Biochemist: What is the target, and how does the starting design sit on it?

The target, transcription elongation factor GreA from Candidatus Paceibacterota: MIKKRIKIPKPDKIPLSQESIEEKQAELNRLVMLRKEVMKRLIIAREMGDLSENGAYSAAKFELGGIGRQMRQLKYILTNAYVPEVSKEQTAGFGKKITIKNKKTTLVFTLVGQYESDVSENKFSLESPIGQAVIGKKIGDEVVVVSPKGKIYYTIESVF

The starting design, a 69-residue minibinder: SSSSSSSEAEEEFLELIFLHIPDMSPAKYALLKAVIRGRGSIEELEREFSGDERSIVRAVRKFLAAKAQ

The predicted pose of the binder on its target:
Amino acid sequence: MIKKRIKIPKPDKIPLSQESIEEKQAELNRLVMLRKEVMKRLIIAREMGDLSENGAYSAAKFELGGIGRQMRQLKYILTNAYVPEVSKEQTAGFGKKITIKNKKTTLVFTLVGQYESDVSENKFSLESPIGQAVIGKKIGDEVVVVSPKGKIYYTIESVF
Amino acid sequence: SSSSSSSEAEEEFLELIFLHIPDMSPAKYALLKAVIRGRGSIEELEREFSGDERSIVRAVRKFLAAKAQ
Repeated sequence: MIKKRIKIPKPDKIPLSQESIEEKQAELNRLVMLRKEVMKRLIIAREMGDLSENGAYSAAKFELGGIGRQMRQLKYILTNAYVPEVSKEQTAGFGKKITIKNKKTTLVFTLVGQYESDVSENKFSLESPIGQAVIGKKIGDEVVVVSPKGKIYYTIESVF
Repeated sequence: SSSSSSSEAEEEFLELIFLHIPDMSPAKYALLKAVIRGRGSIEELEREFSGDERSIVRAVRKFLAAKAQ
């Protein structure tokens, strides 16, 4: 019946590098400016009359919706972000560049926060399967990841 | 490198994706495989891999671009 809670409990802190915070802030600033530009196009389309400019109005309105969603996500991330301290120890953790290997492959990746992951840049979230498997491990330690084909074994070659 | 067959590169790429998201549904995995092998729709991939999975779409686009060269 009564399900109106004014706000969700305090969200978890979001680990981000300082570089990622700056990048997300710059993207938010870009979206603010873009939103202003698209809003002008929406107003112009509306003033031309409904029948003659339905396509332009609809396109601008759709674009504003997308911009709004992106801005809300970025604001949420930035509001809850923190910059973790990167340990000097050679143990796998946030911000570390890790090389692991087995008989078939060598994989080099960086451990990052959940909103920084990018497979194409070899940035794996701490919360990913490989991230969870390597956290706290050192050179020479075994890493095991469960896959549909069975367990995949790696050895940590370096932590930088 | 001793071997650079397109099939081997595809398998290495798929393994990398799996290390990132191992509990992907069979339908999503099949779509991913088809797109990587040039038989699927990149537009359908973009629809199925949204939100937190958007980096996978970027990785696929980068892989396909490199393969085309």

Structural biologist: The structures and all effects on binding come from prediction, so they are plausible guesses rather than measurements. The binder's first helix lays L16, I17 and H20 against target V119, F18 against S147 and P148, and L19 against V145. Its fourth helix meets the target's D118 to E121 loop, where binder R58 and K62 form salt bridges.

Biochemist: Take E15->D with A59->Q. Binder E15 grazes target I152 and Y154, and A59 rests on V119 and S120.

Structural biologist: Predicted affinity decreases. The variant has no reliable pose, so I cannot trace the loss to either replacement.

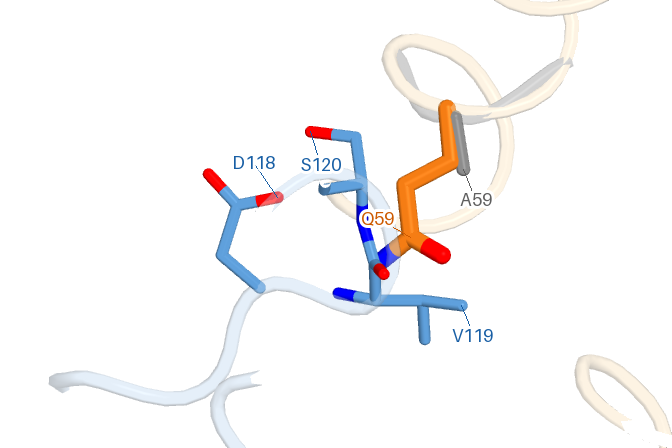
A59->Q, laid onto the earlier pose near target D118, V119 and S120, with the old side chain gray, the new one orange and the target blue. In every panel, a dashed line is a polar contact in that particular model; the discussion ignores those that don't recur across predictions.

Biochemist: What about E11->K? That glutamate just brushes target K149.

Structural biologist: Predicted affinity is essentially unchanged. The lysine finds no lasting partner, and the glutamate's faint contact probably contributes little here.

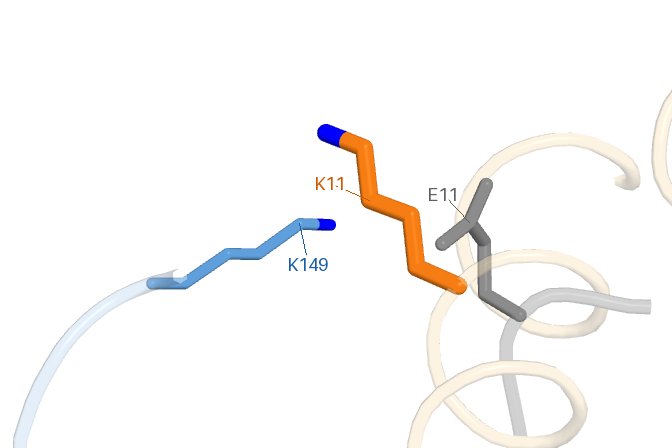
E11->K beside target K149.

Biochemist: And S55->Y with K62->W? S55 touches target D118, while K62 hydrogen-bonds to the S120 backbone and pairs with E121.

Structural biologist: Binding is predicted to stay about the same. The tyrosine spreads over target S117, D118 and V119, but the tryptophan makes no consistent contact. A gain may offset a loss, and we keep the starting design.

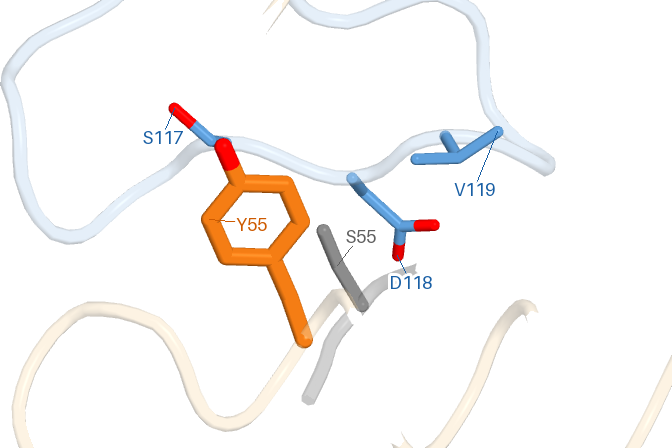
S55->Y with target S117, D118 and V119.

Biochemist: Next, F18->W with H20->F. F18 lies on target S147 and P148, and H20 on S117, V119 and F124.

Structural biologist: Predicted affinity increases greatly, making this the best design so far. W18 adds a hydrogen bond to the target V146 backbone, and F20 adds D118 to the histidine's contacts, though binder K62 loses its salt bridge. A nonpolar ring plausibly suits V119 and F124 better than histidine, but this pair cannot apportion the credit.

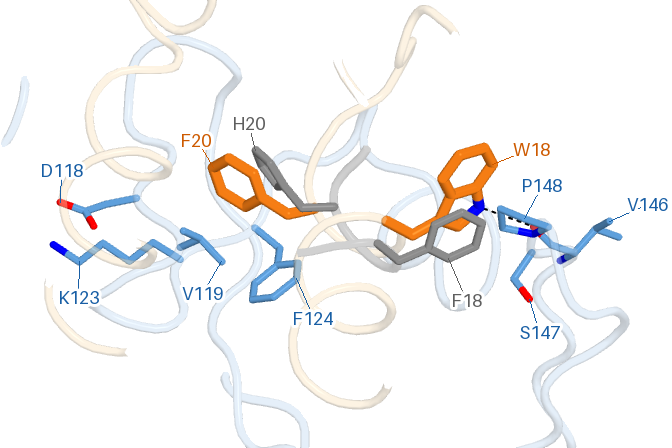
H20->F and F18->W among target V119, F124, V146 and P148.

Biochemist: From there, E11->M with L19->V? E11 now has a salt bridge to target K149. L19 touches I130 and V145, and its backbone hydrogen-bonds to that of I130.

Structural biologist: The pair is predicted to weaken binding sharply, and no dependable pose emerges. Losing the charge or shortening the leucine could be responsible.

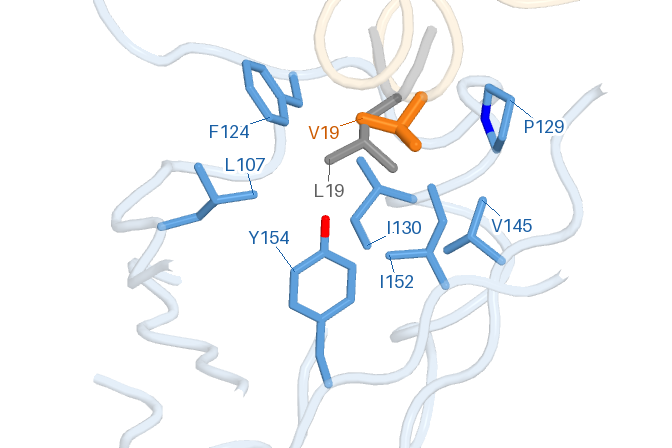
L19->V near target I130, V145 and Y154.

Biochemist: What about L19->W alone, at that same contact with target I130 and V145?

Structural biologist: Predicted affinity decreases. The ring also reaches target I100, L107 and Y154, but the backbone bond to I130 disappears, as does binder W18's bond to V146. Its bulk probably pushes the helix out of position.

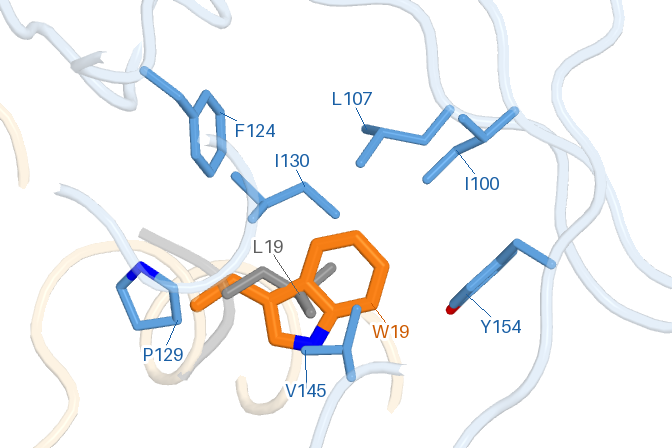
L19->W among target I100, L107, I130, V145 and Y154.

Biochemist: And L19->D, again replacing the leucine against target I130 and V145?

Structural biologist: Predicted affinity decreases steeply, leaving no trustworthy pose. Burying a carboxylate among hydrophobic side chains is likely to be costly.

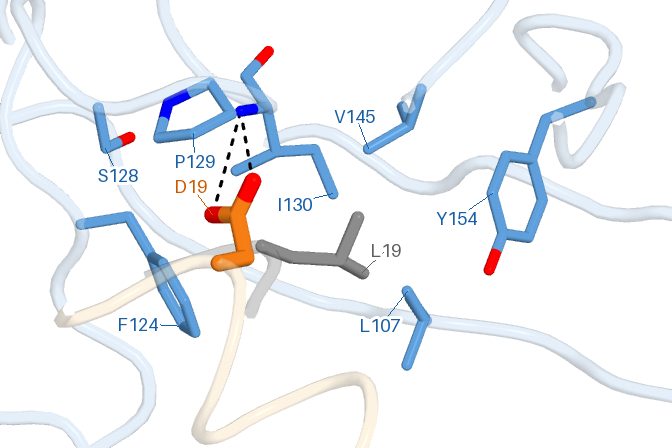
L19->D near target F124, I130 and V145.

Biochemist: How does D52->Y fare? This binder loop residue sits against target Y115.

Structural biologist: It makes no appreciable difference to predicted affinity and is not kept. The tyrosine touches the same residue, so this spot seems indifferent to the exchange.

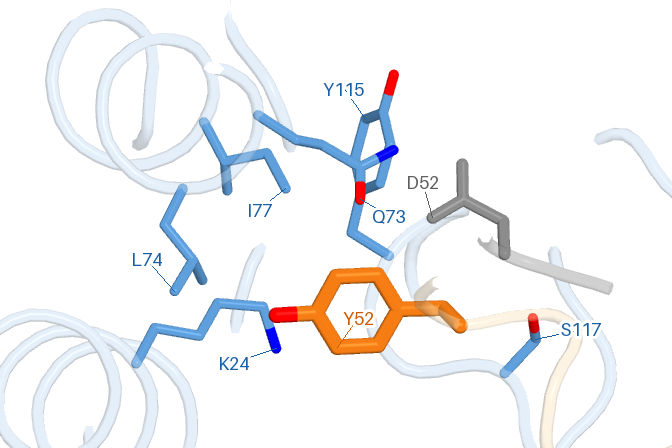
D52->Y beside target Y115 and S117.

Biochemist: Now L19->I, an isomer of the leucine that contacts target I130 and V145.

Structural biologist: It is predicted to weaken binding greatly. Isoleucine keeps those contacts and the backbone bond, yet binder L16 leaves target V119 and F124, and F20 leaves S117. Branching close to the backbone may shift the helix, so shape seems to matter along with hydrophobicity.

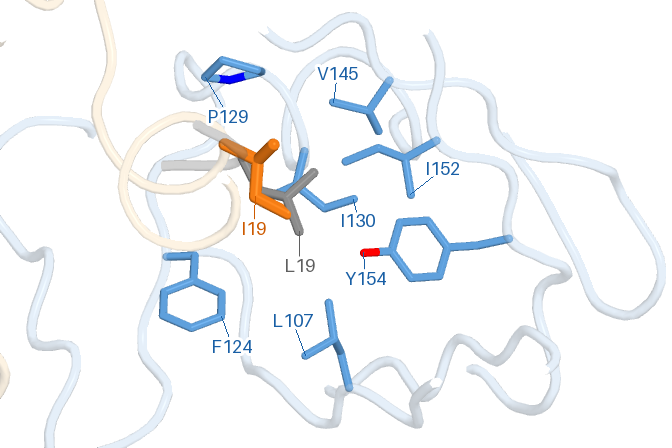
L19->I near target F124, I130 and V145.

Biochemist: What of F20->K? The ring covers target S117, D118, V119 and F124.

Structural biologist: There is a large decrease in predicted affinity. Lysine retains only V119 and F124, while binder L16 and I17 both lose V119. The phenylalanine probably holds together a hydrophobic cluster that a flexible, charged chain cannot.

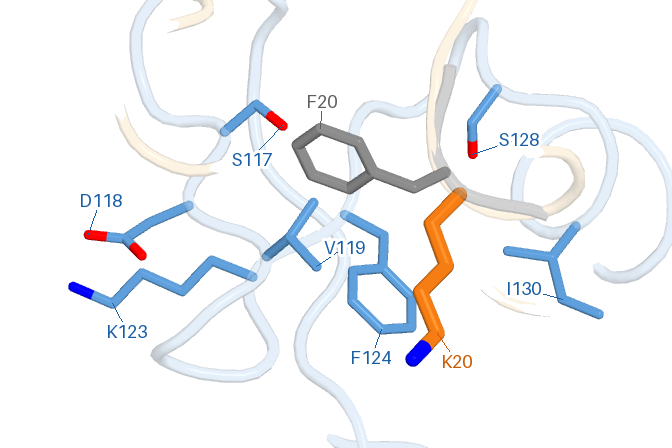
F20->K with target S117, D118, V119 and F124.

Biochemist: Then P22->G, in the loop after the first helix, where proline contacts target E127?

Structural biologist: Predicted affinity increases, and this becomes the best design so far. Glycine only skims target P129, but binder L19 gains Y154 and K62 regains the S120 backbone bond. A more flexible loop may let both helices settle better.

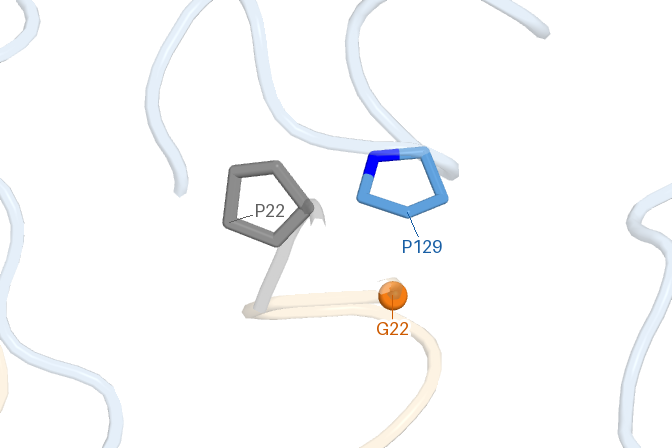
P22->G near target P129, with the old binder laid onto the new pose.

Biochemist: On that design, L16->Y with I56->L? L16 nestles against target L107, V119 and F124, and I56 grazes V119.

Structural biologist: Binding is predicted to weaken markedly. The tyrosine keeps its neighbors and adds hydrogen bonds to target N122 and the V119 backbone, while L56 stays marginal. Binder K62 loses its packing against S120, but the contacts hardly explain so large a loss.

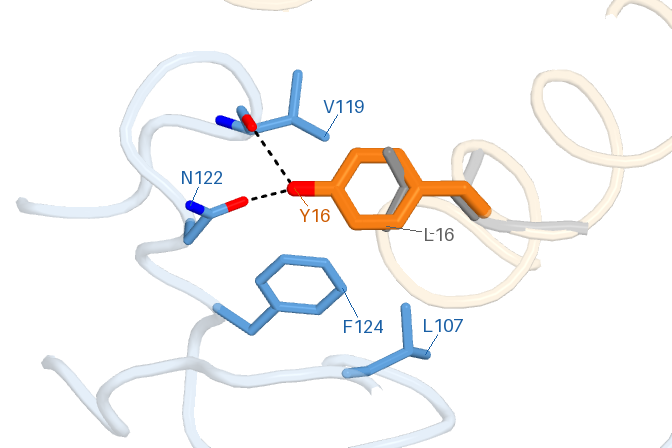
L16->Y among target L107, V119, N122 and F124.

Biochemist: And A59->L with K62->R? Both old residues touch target S120, with K62 also bonding to its backbone.

Structural biologist: Predicted affinity decreases. L59 reaches V119 and R62 keeps the hydrogen bond, but binder I17 loses V119. The larger side chains may crowd this target loop.

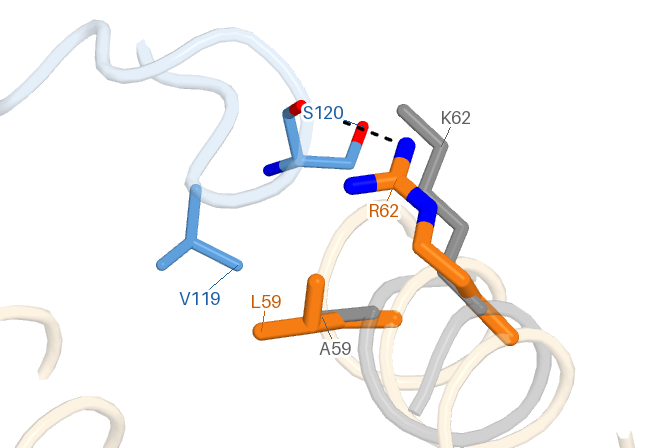
A59->L and K62->R beside target V119 and S120.

Biochemist: What about S55->I with K62->N? S55 touches target D118 and now hydrogen-bonds to the V119 backbone, as K62 does to S120's.

Structural biologist: These are predicted to weaken binding substantially. Both hydrogen bonds vanish, and binder A59 comes off S120. Isoleucine has no hydroxyl and asparagine is probably too short, which would loosen the fourth helix's hold.

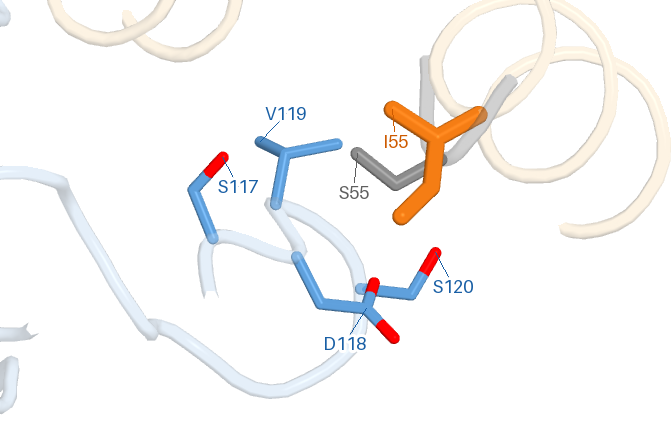
S55->I along target S117 through S120.

Biochemist: Now E12->I with W18->F. E12 brushes target K104, while W18 lies on S147 and P148 and bonds to the V146 backbone.

Structural biologist: Predicted affinity increases, so both join the best design so far. I12 lightly touches K104 and T105. The restored phenylalanine lacks the hydrogen bond but contacts V145 through P148, perhaps fitting more snugly. Either replacement could be responsible, though tryptophan is evidently dispensable here.

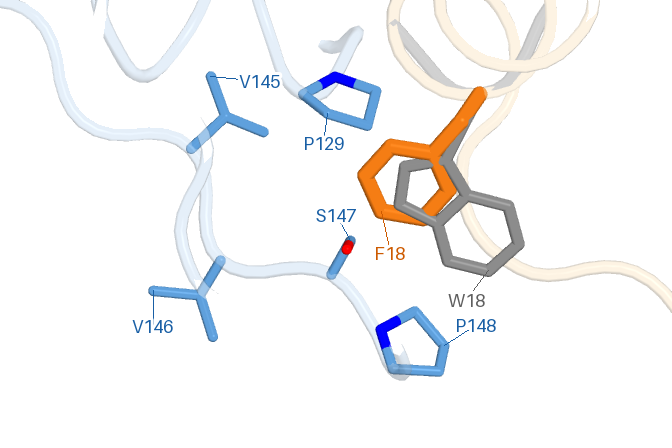
W18->F against target V145, V146, S147 and P148.

Biochemist: How about E11->D with A59->F? E11 now only grazes target K104, and A59 rests on S120.

Structural biologist: The variant is predicted to weaken binding. D11 is barely in reach of K149, and F59 adds V119. Every enlargement of binder 59 so far accompanies a loss, suggesting limited room, although each comes with a second replacement.

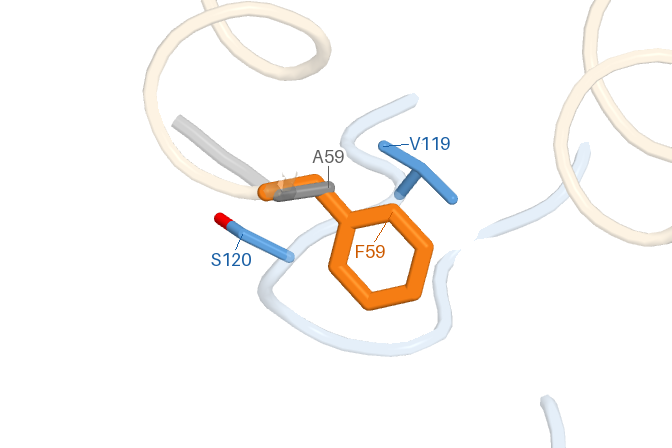
A59->F beside target V119 and S120.

Biochemist: And G22->F with S55->P? G22 skims target P129, and S55 has its D118 contact and V119 backbone bond.

Structural biologist: Predicted affinity decreases by a wide margin. F22 settles on S128 and P129, but P55 loses the hydrogen bond. Proline may distort the helix, or phenylalanine may restrict the loop.

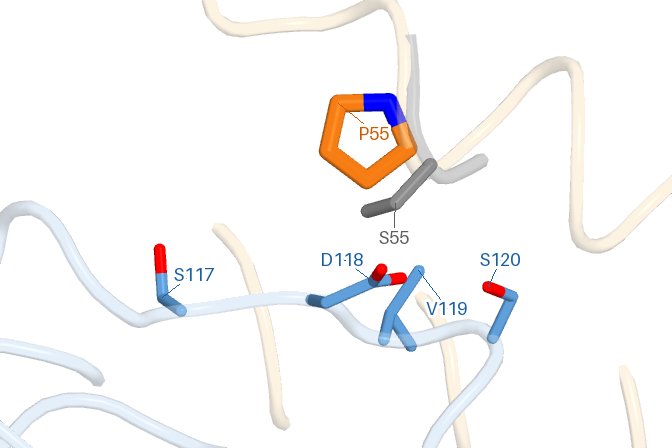
S55->P along target S117 through S120.

Biochemist: What happens with L16->Y and S55->K? L16 contacts target L107, V119 and F124, and S55 holds D118 and the V119 backbone.

Structural biologist: Binding is predicted to be much weaker. Y16 adds a hydrogen bond to N122, and K55 bonds to the S117 backbone instead of V119's. The new bonds may not repay the cost of fitting larger side chains, though neither replacement is isolated.

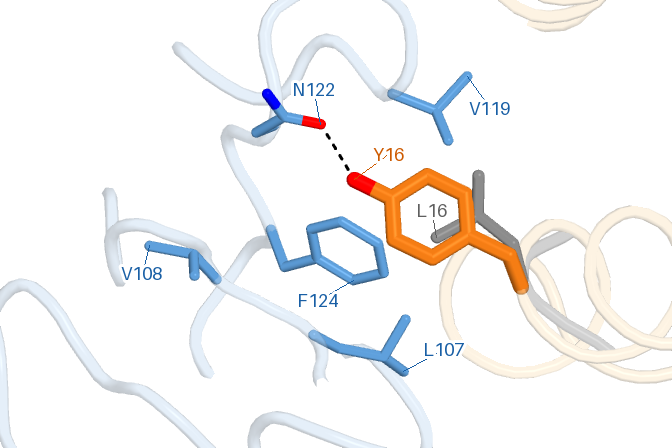
L16->Y with target L107, V119, N122 and F124.

Biochemist: Take E11->Y with L16->R. E11 is at the fringe of target K104, and L16 is in its L107, V119 and F124 patch.

Structural biologist: Predicted affinity holds about level, and neither is kept. Y11 leans on K104. R16 keeps L107 and trades its other packing for hydrogen bonds to N122 and the V119 backbone. A flexible arginine may fit where a rigid tyrosine struggles, or Y11 may mask a loss.

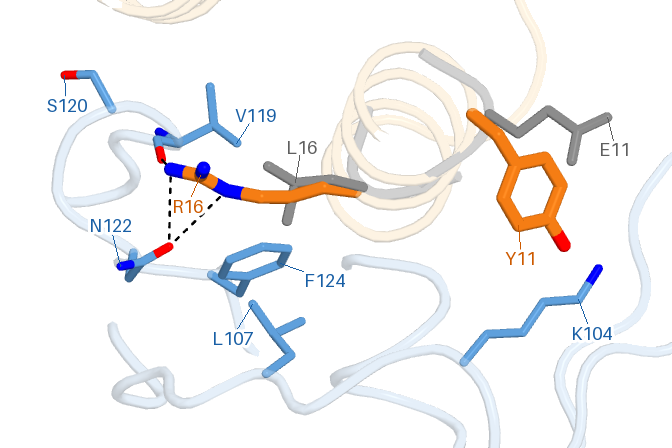
L16->R and E11->Y near target K104, L107, V119 and N122.

Biochemist: Which design comes out best overall?

Structural biologist: The one carrying E12->I, H20->F and P22->G, with phenylalanine back at 18. Its predicted affinity is far higher than the start's, and its interface is modelled with confidence.

Its sequence: SSSSSSSEAEEIFLELIFLFIGDMSPAKYALLKAVIRGRGSIEELEREFSGDERSIVRAVRKFLAAKAQ

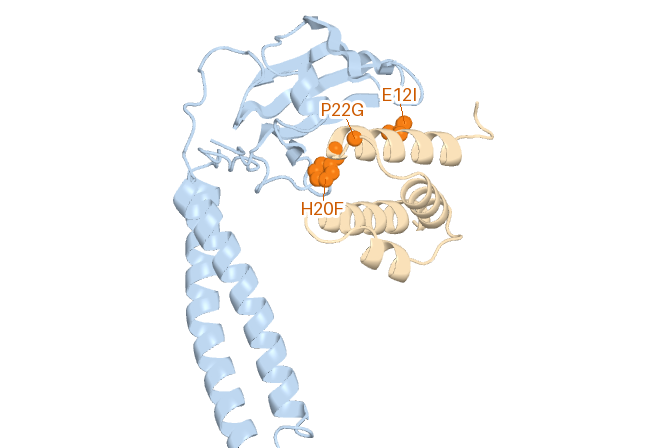
The final complex, with the target pale blue, the binder pale orange and side chains that differ from the start as orange spheres.

Biochemist: So what does this target want from a binder?

Structural biologist: The predictions favor a hydrophobic face on the first helix. Binder L19 meets target I130, V145 and Y154, with a backbone bond to I130, and no other residue tried there matches leucine. F20 covers target V119 and F124, supported by L16 and I17, while F18 lies along V145 through P148. Glycine is favored over proline at binder 22. At the rim, binder E15 hydrogen-bonds to target Y154, and Y29 to K149.

On the fourth helix they favor small residues and polar links to the target loop: S55 to the V119 backbone, A59 against S120, R58 to D118, and K62 to S120 and E121. Binder positions 11 and 52 look more tolerant.

They argue against charge, extra bulk or branching near the backbone at binder 19, and against lysine at 20. With less certainty, since those replacements come in pairs, avoid tyrosine at 16, larger residues at 59, and isoleucine, proline or lysine at 55.